Client: Which surface of the target does this minibinder cover?

Consultant: It lies across the β-strands and adjoining loops of a bacterial DUF6265 domain-containing protein, a surface that mixes hydrophobic side chains with charged ones.

Client: The target sequence is: MKTMLLLLFSLCSFTVLSAQEQKPTIENLAWISGCWERSGGSRQTIEQWMKPSGGTMLGMSRTVANGRTIEYEHLLLHQVGDTLFYTATPSRQQRASFKLVRSSTHEAVFENPDHDFPQRIIYRLQPDGSLVARIEGKSKGVERGIDFPFKKVACE

The starting binder, 64 residues long, is: GEADLPFGLRSKFFDVLEEYIEARRSGRATPEKIREIEDFLEFVAEQSPRLARILRRVERRLAR

How does it sit, and what do the outcomes mean?

Consultant: The binder's opening loop puts F7 among target A88, F98, P118, I121 and I135. Helix 1 passes target R38, R43 and F148, while helix 2 meets target F117, R144 and I146. Every structure and outcome here reflects a prediction of the interface, with nothing measured in a lab. Each trial is compared with the parent sequence, the best design up to that point.

Client: What does S11→G, in helix 1, do?

Consultant: Computed binding stays about level, so the parent sequence stands. Glycine gives up serine's hydrogen bond to target R38 and its contact with target T63, keeping the backbone hydrogen bond to target E71. Binder E18 also loses its bond to target S42. These interactions appear dispensable here.

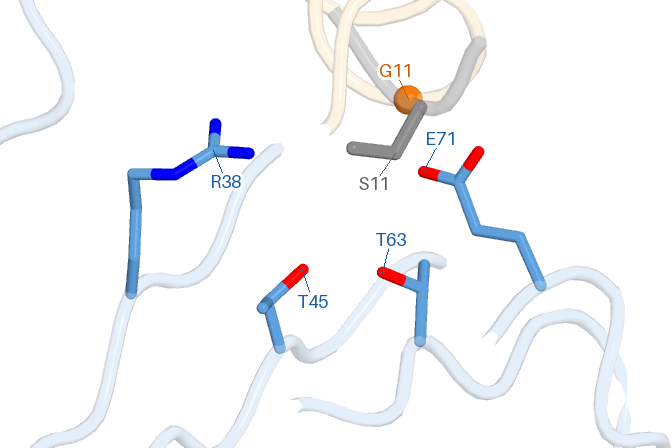
S11→G, with the old side chain in gray, the new residue in orange and target R38, T45, T63 and E71 in blue. In every panel, a dashed line is a polar contact in that particular model; the discussion ignores those that don't recur across predictions.

Client: And F14→Q, a turn further along?

Consultant: The modelled interface is about as good as before, and the edit is not kept. Glutamine, like phenylalanine, rests against target R43 and keeps the backbone hydrogen bond to it, which suggests the aromatic ring is not required.

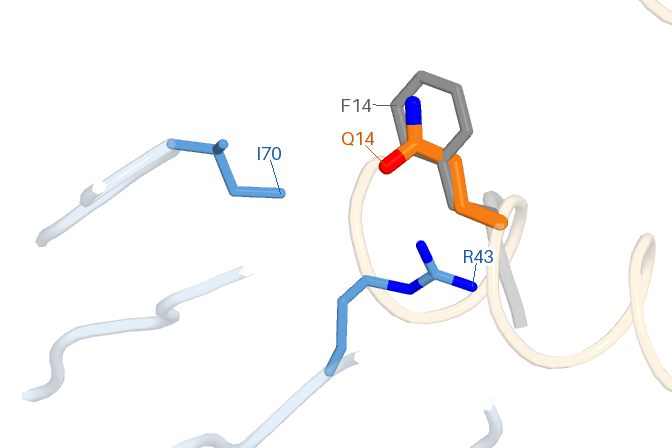
F14→Q beside target R43 and I70.

Client: What about F7→M, in the opening loop?

Consultant: It is expected neither to help nor to hurt, so F7 stays. Methionine leaves the hydrophobic cluster around target F98 and I121 to lie against target E71 and E73, losing the backbone hydrogen bond to the latter. Meanwhile binder P6 reaches target P118 and I135, and binder L9 reaches target I146, so the neighbours may compensate.

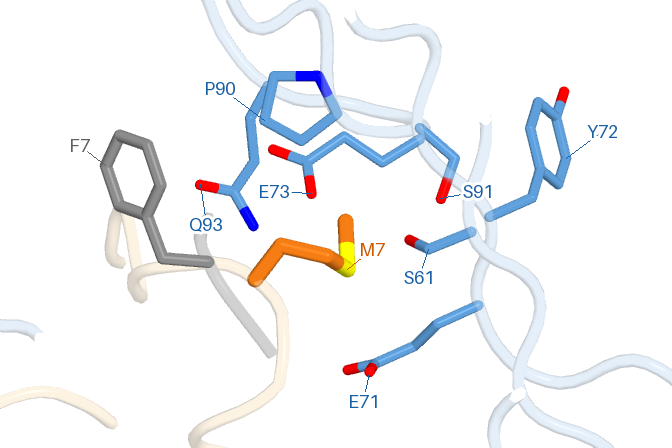
F7→M with target E71, E73, P90 and Q93.

Client: And a larger ring there, F7→W?

Consultant: Computed binding hardly moves, and the parent sequence is retained. Tryptophan keeps phenylalanine's contacts and adds target A96 and H115. The site evidently has room for it, but touching more residues brings no clear predicted gain.

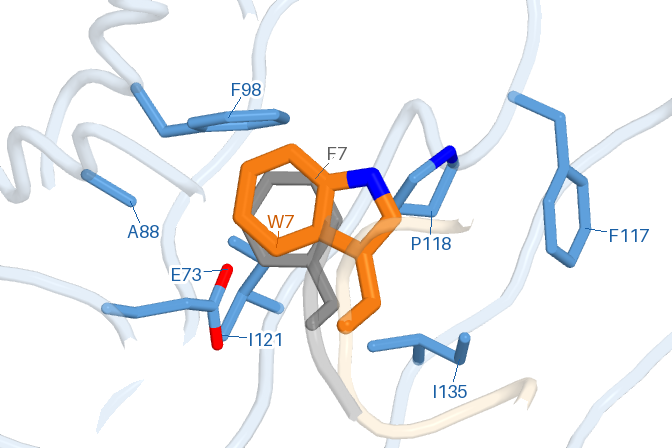
F7→W among target A88, F98, P118, I121 and I135.

Client: How does F43→M, in helix 2, fare?

Consultant: The modelled interface improves greatly, and this becomes the parent sequence. Methionine touches the same target residues as phenylalanine: F117, S139 and R144. Elsewhere, binder G8 gains a backbone hydrogen bond to target Q93, and binder S11 trades its backbone bond to target E71 for bonds to target R43. Binder E18 loses its links to target S42 and R43. A slimmer, flexible side chain may let the whole binder settle differently, though the local contacts alone do not explain the gain.

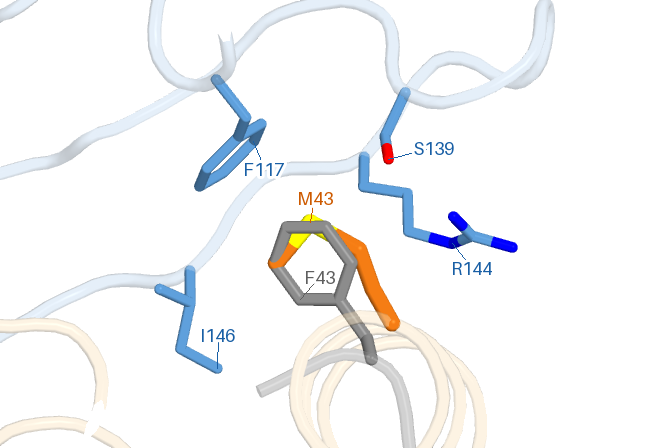
F43→M against target F117, S139, R144 and I146.

Client: What happens with F40→E, on the same helix?

Consultant: Computed binding goes down sharply, so F40 is kept. Phenylalanine lies against target F117 and I146, whereas glutamate only grazes target I146 and D147. The binder shifts, and its F7 and G8 lose their backbone hydrogen bonds to target Q93. A carboxylate probably suits this spot poorly, since it replaces hydrophobic packing and brings negative charge near an aspartate.

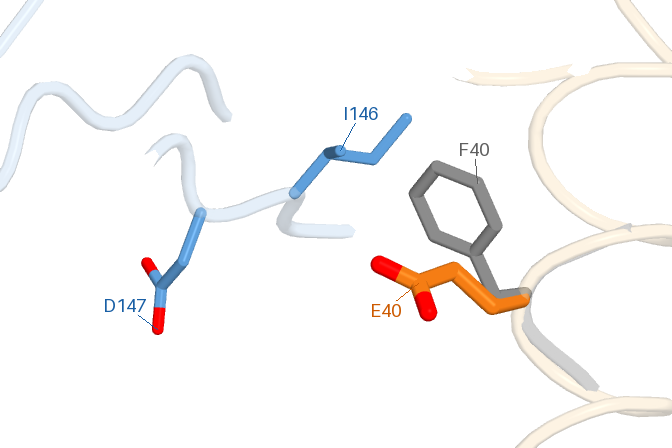
F40→E near target I146 and D147, with the old binder laid onto the new pose.

Client: What does F7→W do in the current parent sequence?

Consultant: Again the modelled interface holds steady, and the edit is left out. Both rings contact target F98, H115, P118 and I121, with a backbone hydrogen bond to target Q93. Tryptophan adds target I135, but phenylalanine seems to fill the site well enough.

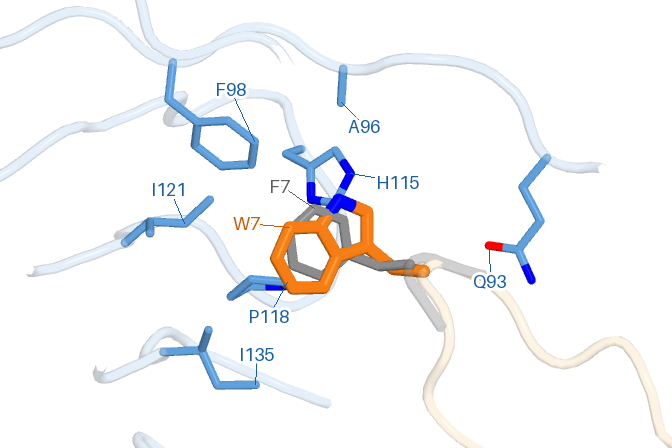
F7→W with target Q93, F98, H115, P118, I121 and I135.

Client: And K12→Y, in helix 1?

Consultant: That is expected to hurt a great deal, and K12 stays. Both side chains meet target I135 and F148, lysine presumably through its long hydrocarbon stem. With tyrosine, binder G8 loses its bond to target Q93, and binder D15 loses contact with target F148. The rigid ring may disturb how the helix sits, although its own contacts show no obvious fault.

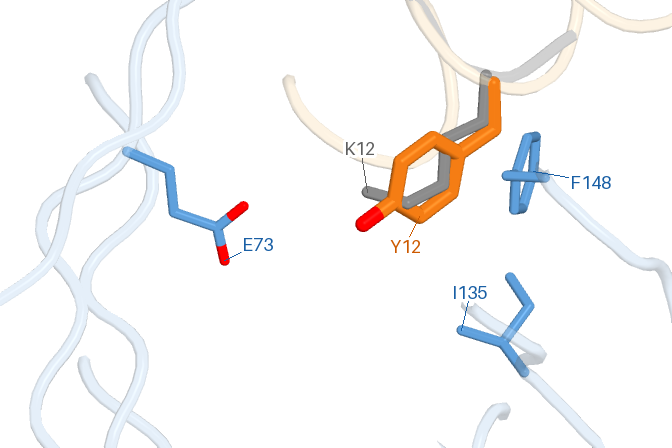
K12→Y beside target E73, I135 and F148.

Client: What about V16→L, one turn along?

Consultant: The modelled interface deteriorates severely, so valine remains. Leucine touches target I146 and F148 just as valine does, but binder D15 comes away from target F148, while binder E18 gains contacts with target S42 and R43. One reading is that this space fits a compact side chain, and a longer one nudges the helix aside.

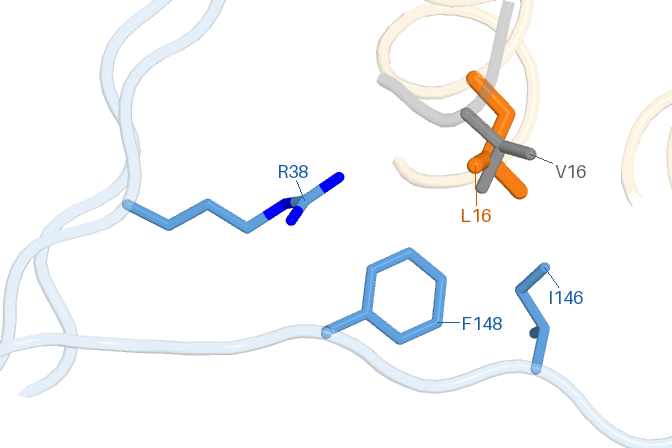
V16→L with target R38, I146 and F148.

Client: How does E18→F, also in helix 1, turn out?

Consultant: Computed binding is essentially unchanged, and the edit is dropped. In this parent sequence glutamate only brushes target G40, G41 and R43. Phenylalanine settles against that arginine, while binder D15 loses contact with target F148. Since that loss is tolerated here, it is unlikely to explain the previous two outcomes alone.

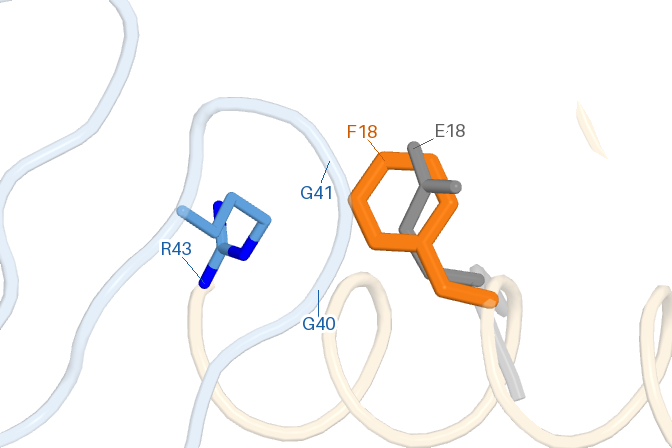
E18→F near target G40, G41 and R43.

Client: And D15→F, on the same helix?

Consultant: Computed binding goes down, so D15 is retained. Aspartate forms a salt bridge with target R38 and touches target F148. Phenylalanine spreads over target R38, S39, G40, R43, Q44 and T45, but cannot form a salt bridge. Hydrogen bonds from binder G8 to target Q93 and binder S11 to target R43 also disappear. The broader contact apparently fails to repay the lost polar interactions.

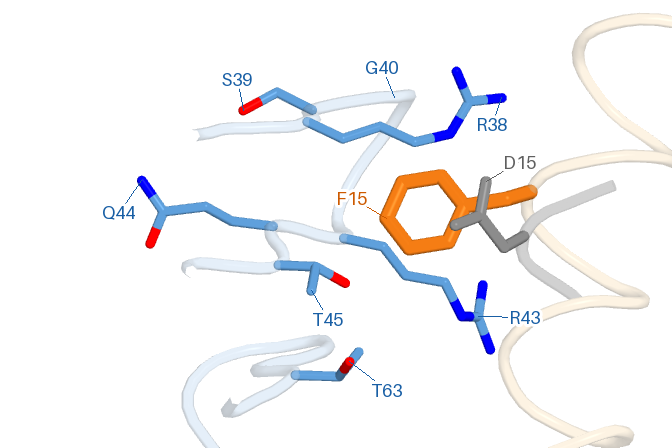
D15→F among target R38, S39, G40, R43, Q44 and T45.

Client: What does K33→R, in helix 2, do?

Consultant: It is expected to help, and it joins F43→M in the parent sequence. Lysine scarcely reaches target D147, whereas arginine hydrogen-bonds to its backbone, despite coming near the like charge of target R38. Binder D39 also gains a salt bridge with target R144, though binder S11 loses its bonds to target R43 and binder F40 leaves target F117. Arginine's longer reach and hydrogen-bonding head may secure helix 2 along this strand.

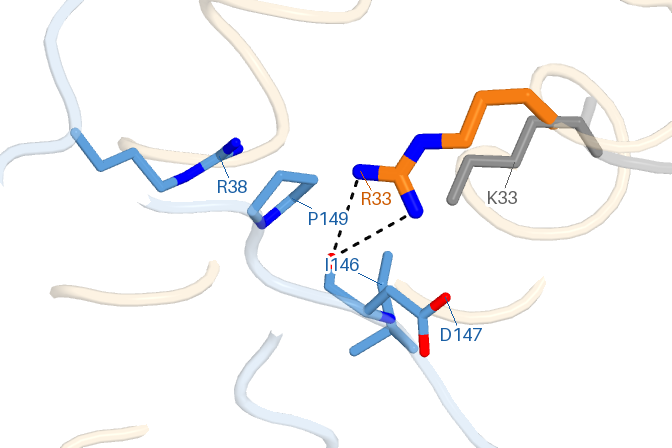
K33→R with target R38, I146, D147 and P149.

Client: And D39→E, further along that helix?

Consultant: The modelled interface is no better or worse, so D39 stays. Aspartate has a salt bridge and a backbone hydrogen bond with target R144, while glutamate makes only glancing contact. This suggests that the bridge is not the main source of the previous gain.

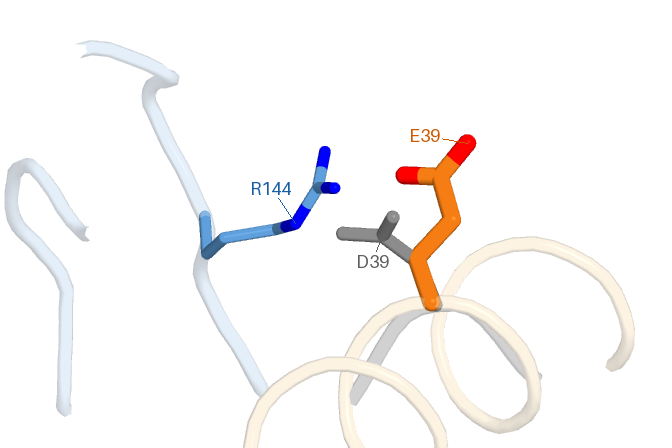
D39→E beside target R144.

Client: What about P6→N, in the opening loop?

Consultant: Computed binding remains much the same, and proline is kept. It only skims target Q93, and asparagine does little more, lightly touching target Q93 and D116. Neither seems to contribute much directly.

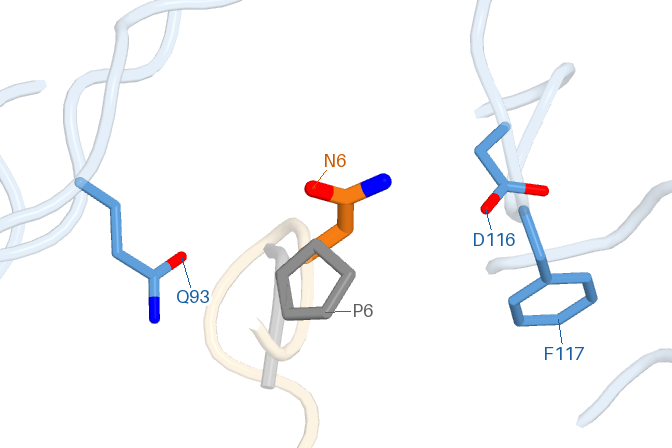
P6→N near target Q93, D116 and F117.

Client: How does E19→P, in helix 1, fare?

Consultant: The modelled interface deteriorates, and the edit is discarded. Glutamate forms a salt bridge with target R38, while proline finds no lasting contact. Binder R33 also loses its bond to the backbone of target D147. Proline lacks the amide hydrogen that a helix uses, so distortion may add to the lost charge pairing; this trial cannot separate the two.

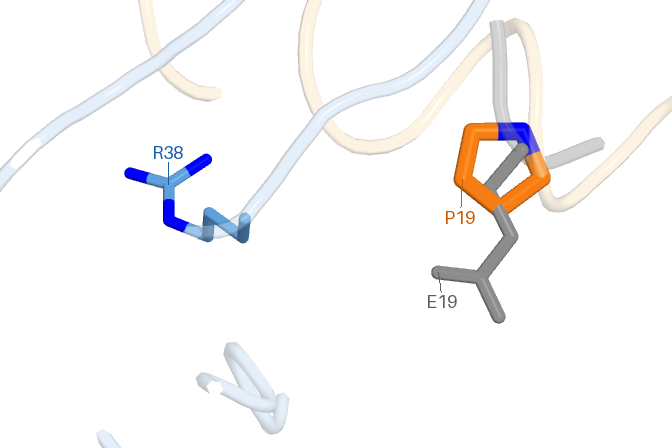
E19→P beside target R38.

Client: What happens with D39→W, in helix 2?

Consultant: Computed binding stays roughly where it is, and D39 is kept. Tryptophan gives up aspartate's salt bridge and backbone hydrogen bond with target R144, instead lying across target F117, S139, R144 and G145. Binder E46 gains a salt bridge with target K140, but binder F7, L9 and M43 lose contact with target A88, F117 and S139, respectively. The large ring may mostly take over surface that its neighbours already cover.

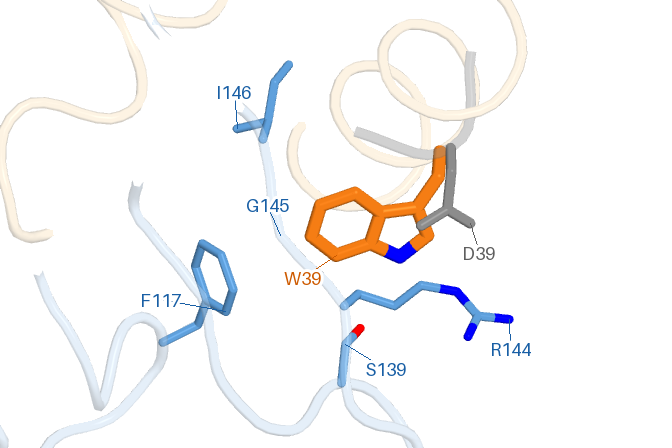
D39→W with target F117, S139, R144, G145 and I146.

Client: And E36→D, on the same helix?

Consultant: It is expected to make little difference, so the parent sequence stands. Glutamate forms a salt bridge with target R134 and lies against target G145 and I146, but sits close to the negative target D147. The shorter aspartate just brushes target G145 and I146. Losing an attraction and a repulsion together may roughly cancel.

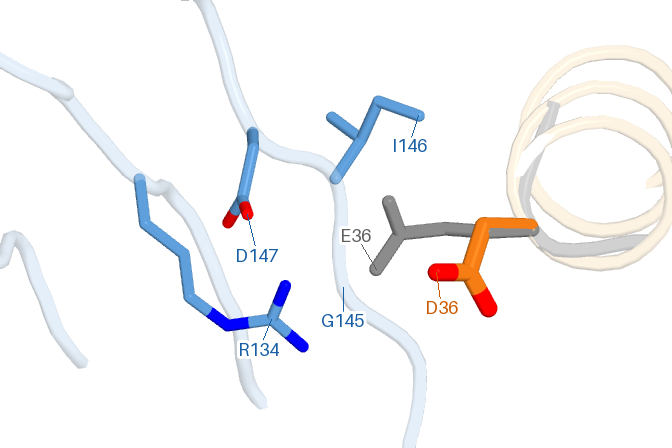
E36→D near target R134, G145, I146 and D147.

Client: Which design comes out best overall?

Consultant: The one carrying K33→R/F43→M, whose modelled interface is confidently predicted and far better than the starting one. Its sequence is: GEADLPFGLRSKFFDVLEEYIEARRSGRATPERIREIEDFLEMVAEQSPRLARILRRVERRLAR

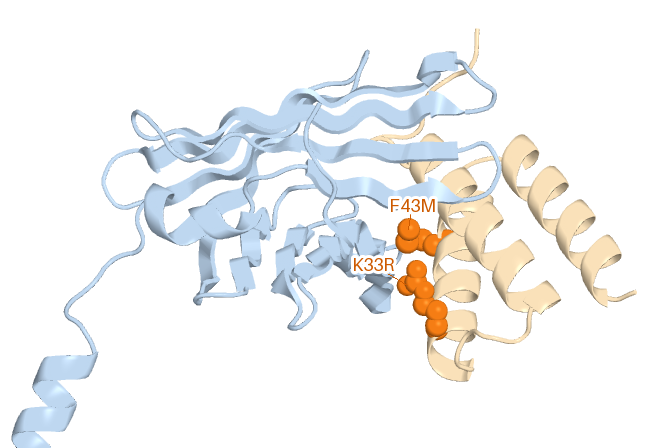
The whole final complex, with the target in pale blue, the binder in pale orange and the side chains changed by K33→R/F43→M as orange spheres.

Client: What does this target want from a binder?

Consultant: The predictions favor closely fitted nonpolar contact along target F117, I135, I146 and F148. On the binder, that means methionine over phenylalanine at 43, a hydrophobic ring at 40, compact valine at 16 and flexible lysine at 12. Around this core, they favor acidic side chains at binder 15 and 19 to pair with target R38, and arginine at binder 33 to reach the backbone of target D147.

Binder position 7 fills the cluster around target F98 about equally well with phenylalanine or tryptophan, and methionine is tolerated too. Binder positions 6, 11, 14, 18, 36 and 39 accept the replacements tried without a predicted gain. The edits to avoid, by these predictions, are glutamate at 40, tyrosine at 12, leucine at 16, phenylalanine at 15 and proline at 19.